# Minibinder design against an acyl dehydratase

The target was acyl dehydratase from Bradyrhizobium yuanmingense.

Target sequence: MAGYIDLKDYAARKGQAVGTSRWFEIDQKRINEFAEVTEDRQFIHVDPEEAAKTPFRGTIAHGFLTLSMLLPMAVDALPGINGRIMSVNYGFDKIRFVTPVPSGSKIRAHFKLVDVTPRSPMEFLTRSEVSVEIQGIEKPALIAEWLGIAHFAEPMEI

Starting binder sequence: GKDYLIVTVDIESDEDARHREVKAAMRDALEEARREGKKQAYLFALFDDDGPLELEPDSSLLFAQNVTDPDGKQLFMAEMPVAR

Predicted starting complex, target first:
């Protein structure tokens, strides 16, 4: 559990690692459910017999499934911010899918704070570098630069 | 069977020649898929090094990406619809 921190103290961690999540399992059931929700039922995700014939030697998660796991990994890895009333998933400046996640793998996210900048007295843009690790594999599943907007009920200092 | 063809090739060419070799492999996979009455071809091209492969956009591609296979080799994967 990462605990709670004042916005000013969090912003002071600019350029530093700010959290690593627990491991999350990406099993075939999760992949199959994602395939149905997204209507992406390509054999490399949902057909173990056919996927075994590829260089992956089995099914792999969708790149977007791995990306979609960033929120629960961030909730687990990052401290709460005192006084924050809302967080907005604002977008990304960069996403690179590097290594497919084999079915049954465990992943975790590493977060580094790039900066926190004010948009207004009560709204702050957070920019984080994210690397998603696959247990037992040297190269990451993905790397990203993730943007969030933190909202407060009163003016804040950083 | 399936209505798609899976093709795996090893690309051993220098950086200068690998674009042509990959494009040739893509064309050959599509031709074979067409001969067999398939709707799609999947090409998996494996490289000895980890340099990125830069390919110009091609209307024959549905999806392409550079990734790493389980052994750490660089892999170019292309999903290619067979033209009508």
């Amino acid at each position: 559990m990462a605990g709670y921190i004042d916005l000013k103290d969090y912003a002071a961690r600019k350029g530093q690692a700010v959290g690593t999540s627990r491991w999350f399992e990406i099993d075939q059931k999760r992949i199959n459910e994602f395939a149905e929700v997204t209507e992406d039922r390509q054999f490399i995700h949902v057909d173990p017999e056919e996927a075994a014939k590829t260089p992956f030697r089995g099914t792999i998660a969708h790149g977007f499934l791995t990306l979609s796991m960033l929120l629960p990994m961030a909730v687990d890895a990052l401290p709460g911010i005192n006084g924050r009333i809302m967080s907005v998933n604002y977008g990304f400046d960069k996403i690179r899918f590097v290594t497919p996640v084999p079915s049954g793998s465990k992943i975790r996210a590493h977060f580094k704070l790039v900066d926190v900048t004010p948009r207004s007295p009560m709204e702050f843009l957070t920019r984080s570098e994210v690397s998603v690790e696959i247990q037992g594999i040297e190269k990451p599943a993905l790397i990203a630069e993730w943007l969030g907007i933190a909202h407060f009920a009163e003016p804040m200092e950083i | 069977g399936k209505d798609y063809l899976i093709v795996t090739v090893d690309i051993e060419s220098d950086e200068d020649a690998r674009h042509r070799e990959v494009k040739a492999a893509m064309r050959d996979a599509l031709e074979e898929a067409r001969r067999e009455g398939k709707k799609q071809a999947y090409l998996f091209a494996l490289f000895d090094d980890d340099g990125p492969l830069e390919l110009e956009p091609d209307s024959s591609l549905l999806f392409a990406q550079n990734v790493t296979d389980p052994d750490g080799k660089q892999l170019f994967m292309a999903e290619m619809p067979v033209a009508r």

All structures and outcomes here were computed, and none was confirmed by experiment.

## Round 1

Mutating the binder from T to Y at position 68, in strand 3, was predicted to strengthen binding. T68 had made a backbone hydrogen bond with target V98. Y68 kept it and also lay against target V98 and K139, so the ring probably buried surface that threonine could not reach. The mutation was carried forward, although binder I6, V67 and M77 lost contact with target T54, F56 and I44, respectively.

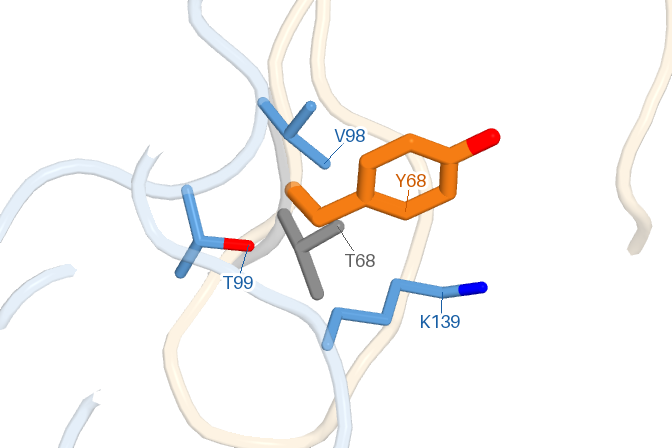
T to Y at position 68 near target V98, T99 and K139, with the old side chain gray, the new one orange and target residues blue. Each close-up shows one of several predicted models, with close polar atoms joined by dashes; the discussion ignores those that don't recur across predictions.

## Round 2

I to V at position 6, in strand 1, ranked lower than the best design so far. Both side chains touched target F43, but binder Y4 lost a hydrogen bond to target E50. The shorter valine may have supported this part of the interface less well. I6 stayed.

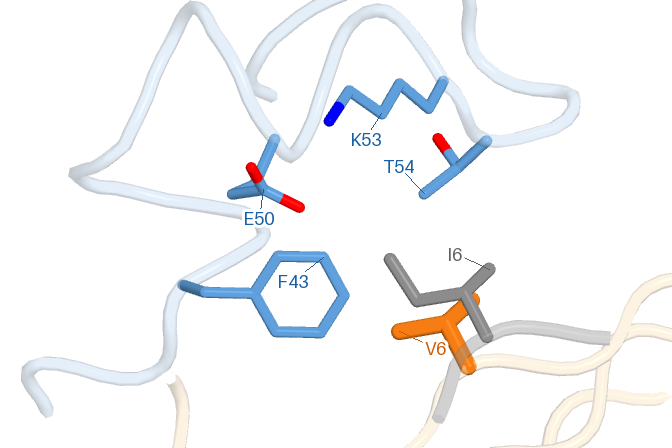
I to V at position 6, with target F43, E50, K53 and T54.

## Round 3

Four mutations together, Y to F at position 4, I to W at position 6, Y to V at position 42 and N to T at position 66, were computed to be strongly unfavorable. Binder Y4, I6 and Y42 had all rested against target F43, with Y4 also hydrogen bonding to target E50, while N66 had only grazed target F97. The variant could not be placed reliably on the target. Reshaping three partners of F43 at once may have spoiled the fit, but no single mutation could be blamed. All were dropped.

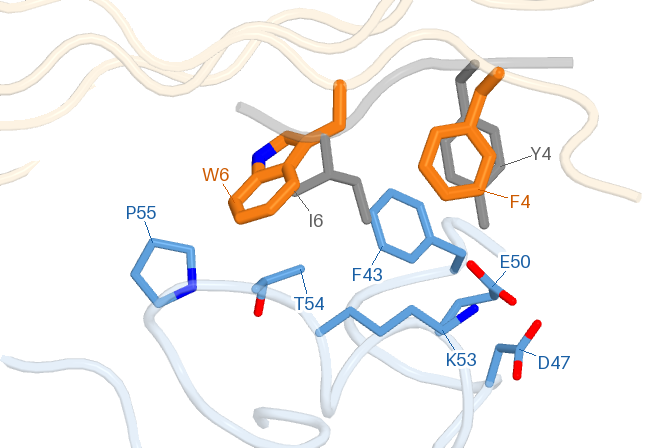
I to W at position 6 and Y to F at position 4, with target F43, D47, E50, K53, T54 and P55.

## Round 4

L to F at position 75, in strand 4, was predicted to diminish binding. Leucine had touched target F56, and the ring reached P55 as well. Binder F44, V67 and P70 also gained contacts, with target F43, F56 and R57, respectively. However, the hydrogen bonds from binder Y4 to target E50 and from binder Y68 to target V98 disappeared. The extra bulk perhaps shifted the binder at a cost that the added packing did not repay. L75 was retained.

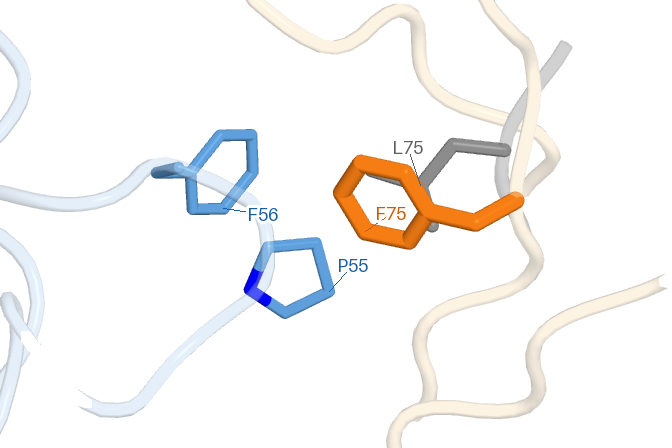
L to F at position 75, with target P55 and F56.

## Round 5

The pairing of V to T at position 67 with K to R at position 73 ranked higher. In strand 3, V67 had leaned on target P100, whereas T67 met target F56 and hydrogen bonded to the backbone of target V98. Threonine resembles valine in shape but carries a hydroxyl, which can suit a site beside exposed backbone. Binder I6 regained target T54, and binder T8 and D69 reached target P55, while Y68 lost its backbone bond.

Position 73 had no lasting target contact with either residue. That made T67 the likelier cause, though it was not tested alone. Both mutations were kept.

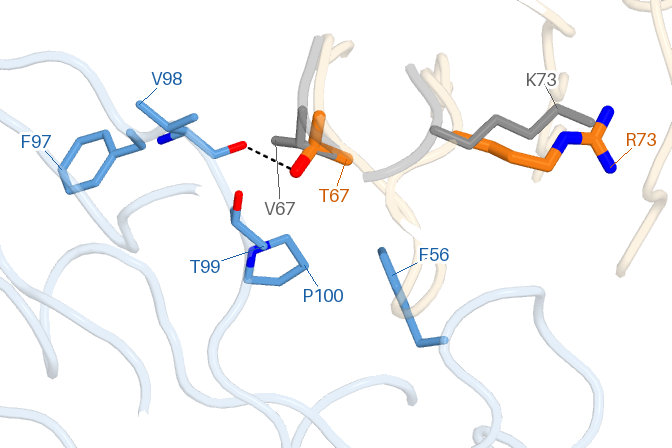
V to T at position 67 and K to R at position 73, with target F56, F97, V98, T99 and P100.

## Round 6

P to A at position 70, in a binder loop, was predicted to boost binding. Like proline, alanine sat against target F56 and R57, but it added a backbone hydrogen bond with target P55. Proline has no amide hydrogen to donate, so freeing that group plausibly explained the gain. Binder T67 lost its bond to the target V98 backbone, and A70 joined the best design so far.

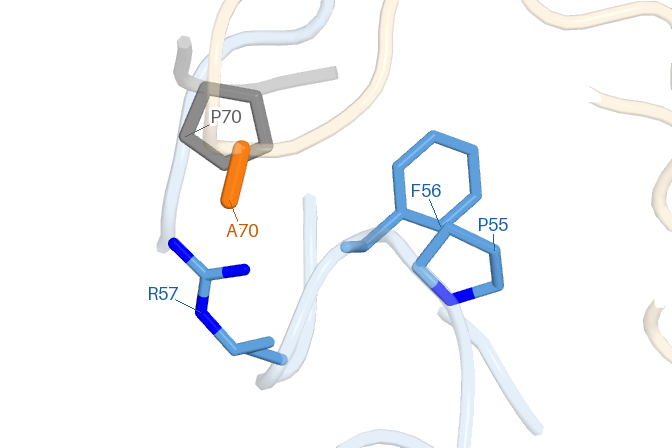
P to A at position 70, with target P55, F56 and R57.

## Round 7

A to G at position 17 left the ranking essentially unchanged. Neither residue at this site in helix 1 made steady contact with the target. Glycine generally destabilizes helices, but no such cost was apparent here. The mutation was not adopted in this round.

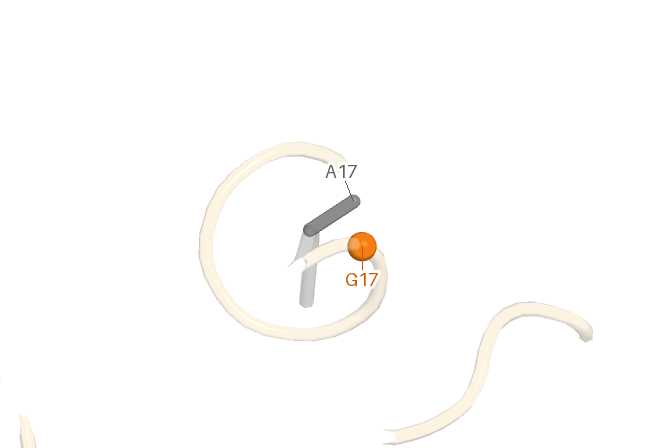
A to G at position 17, with no target residue close enough to draw.

## Round 8

R to Q at position 84 was computed to be neutral. The binder's last residue had no persistent target contact in either form, so removing its positive charge apparently mattered little. R84 remained.

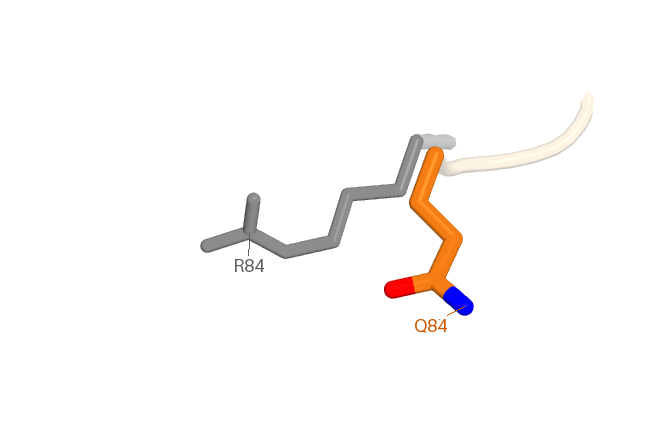
R to Q at position 84, with no target residue close enough to draw.

## Round 9

Combining Y to F at position 68 with A to V at position 70 was predicted to weaken binding. Position 68 moved from target V98 and K139 to F56 and P100. V70 also touched those last two residues, but lacked alanine's contact with target R57 and its backbone bond to target P55.

Binder D69 left target P55 to form a backbone bond with target V98 and a salt bridge with target K139. Meanwhile, binder T67 lost target F56, and binder D71 lost its salt bridge to target R57. The segment seemed to have slid into a less favorable arrangement, though either mutation could have driven this. Neither was kept.

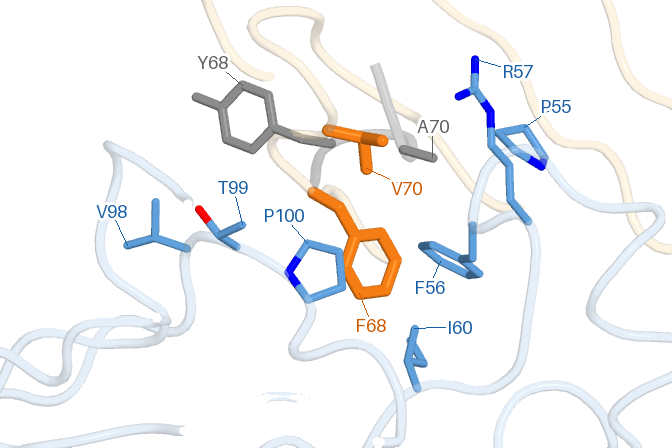
Y to F at position 68 and A to V at position 70, with target P55, F56, R57, I60, V98, T99 and P100.

## Round 10

A variant with Y to D at position 42, L to F at position 46, T to D at position 67 and L to F at position 75 ranked far lower. Binder Y42 had contacted target Q42 and F43, while binder L46, T67 and L75 had covered target P55 and F56 between them. The prediction gave no trustworthy arrangement of the new complex. Charged aspartates beside aromatic target residues and extra bulk near P55 were both plausible causes, and F75 had already been unfavorable alone. The set was discarded.

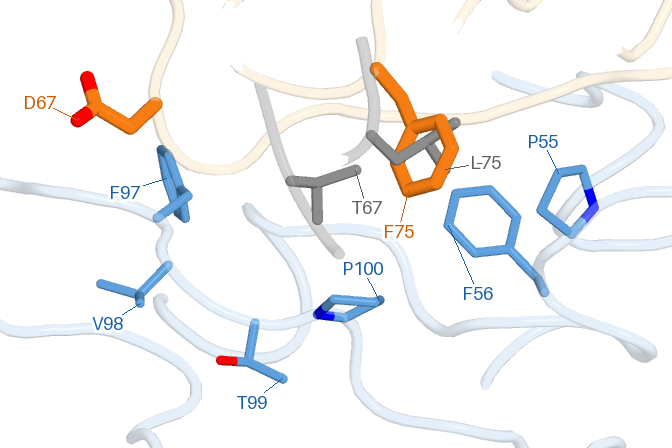
T to D at position 67 and L to F at position 75, laid onto the earlier design's pose, with target P55, F56, F97, V98, T99 and P100.

## Round 11

K to R at position 39 had no appreciable effect on predicted binding. The swap preserved the positive charge in a binder loop, and neither side chain engaged the target consistently. K39 stayed.

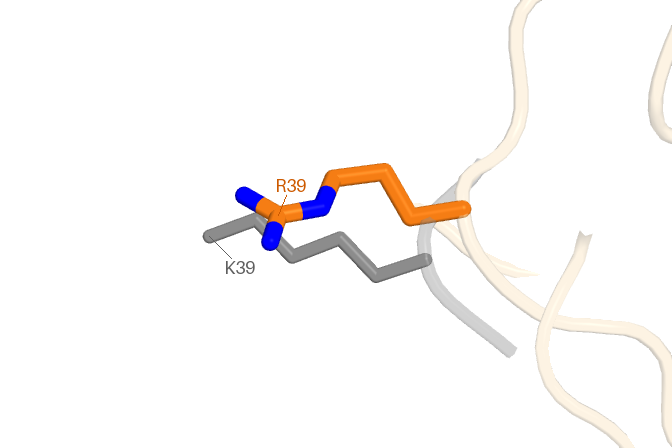
K to R at position 39, with no target residue close enough to draw.

## Round 12

L to Y at position 46, in strand 2, was predicted to weaken binding sharply. Leucine had nestled against target P55, whereas tyrosine only brushed it, and binder L75 lost contact with target F56. The large ring probably did not fit and disturbed the neighboring packing. L46 was retained.

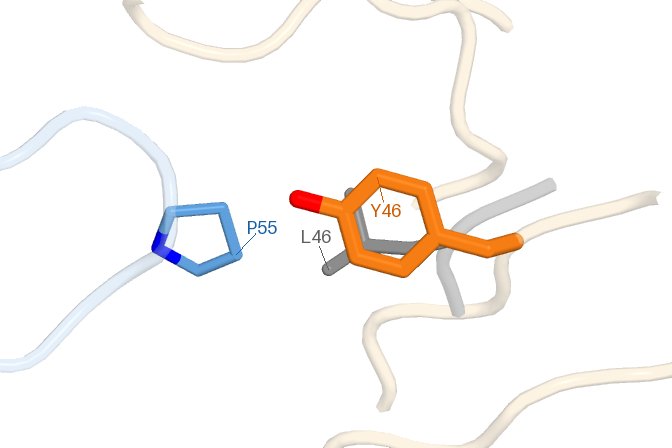
L to Y at position 46, with target P55.

## Round 13

L to S at position 46 ranked about level with the best design so far. Serine, like tyrosine, made only glancing contact with target P55, but no other contacts were lost. This suggested that leucine's own contact was dispensable and that tyrosine's penalty came from its bulk. The design kept L46.

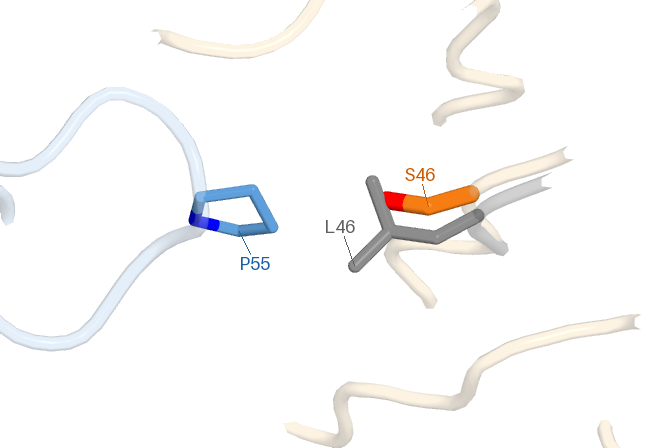
L to S at position 46, with target P55.

## Round 14

A to G at position 17, K to R at position 23, Q to R at position 74 and P to R at position 81 were together computed to be favorable. The first two lay in helix 1 and the others in strand 4. None touched the target steadily before or after, so contacts did not explain the gain. G17 alone had been neutral, which hinted at the arginines or the combination without singling out any mutation. All four were carried forward.

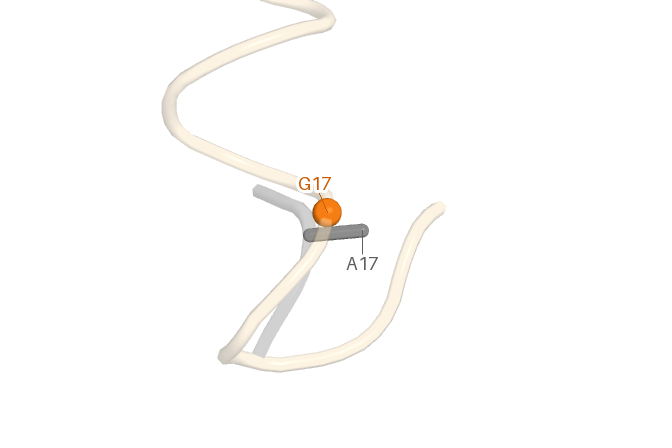
A to G at position 17, with no target residue close enough to draw.

## Round 15

Y to I at position 4, F to S at position 44, Y to W at position 68 and M to F at position 77 were jointly predicted to diminish binding greatly. I4 still touched target F43. F44 had spanned target T54, P55 and F56, but serine reached only P55. W68 kept target K139 and lost V98, while F77 kept target F56 and lost I44. Binder I6 also parted from target T54. The thinner packing across several sites probably accounted for the drop, though the individual effects could not be separated. None was adopted.

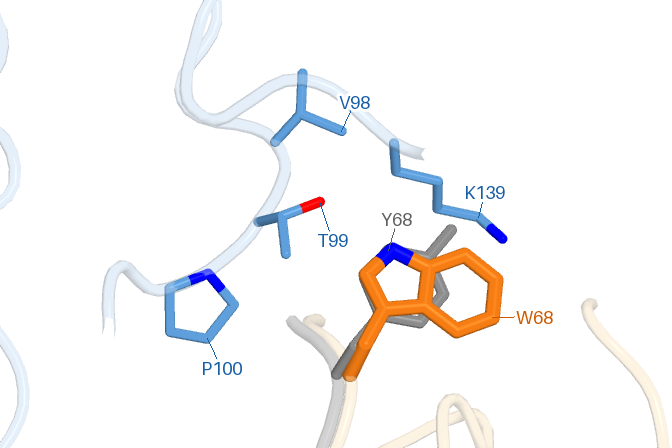
Y to W at position 68, with target V98, T99, P100 and K139.

## Final design

The best design overall came from round 14 and combined the mutations of rounds 1, 5, 6 and 14. It ranked far higher than the start, and its interface was predicted with confidence.

Final binder sequence: GKDYLIVTVDIESDEDGRHREVRAAMRDALEEARREGKKQAYLFALFDDDGPLELEPDSSLLFAQNTYDADGRRLFMAEMRVAR

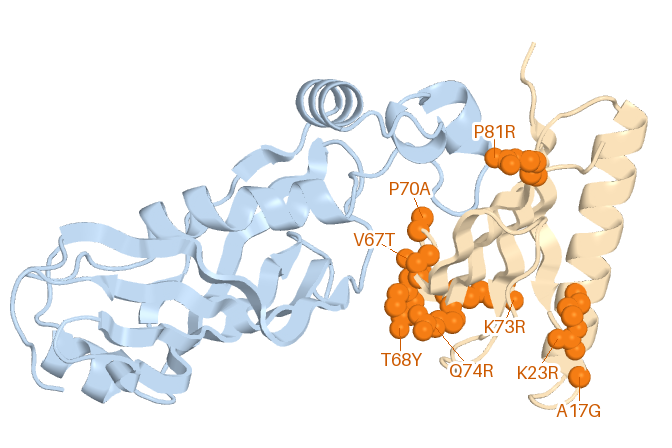
The whole final complex, with the target pale blue, the binder pale orange and side chains that differ from the start as orange spheres.

## What the predictions favored

The predictions favored a largely hydrophobic sheet face covering two target patches. Binder Y4, I6 and Y42 gathered around target F43, with isoleucine preferred over valine at position 6. Binder F44, L46, T67, L75 and M77 covered the patch formed by target P55 and F56. Position 46 accepted leucine or the small serine, and position 75 preferred leucine to phenylalanine.

The clearest single gains came from tyrosine at position 68, against target V98 and K139, and alanine at position 70, whose backbone bonded to target P55. Threonine at position 67 was favored as part of a pair. Polar contacts completed the interface, with a salt bridge from binder D71 to target R57 and a hydrogen bond from binder E79 to target Q42, though neither binder residue was varied.

The predictions argued against aromatic bulk at positions 46 and 75, proline at position 70, and the tested combinations that replaced several packing residues at once. Single mutations away from the interface made little difference.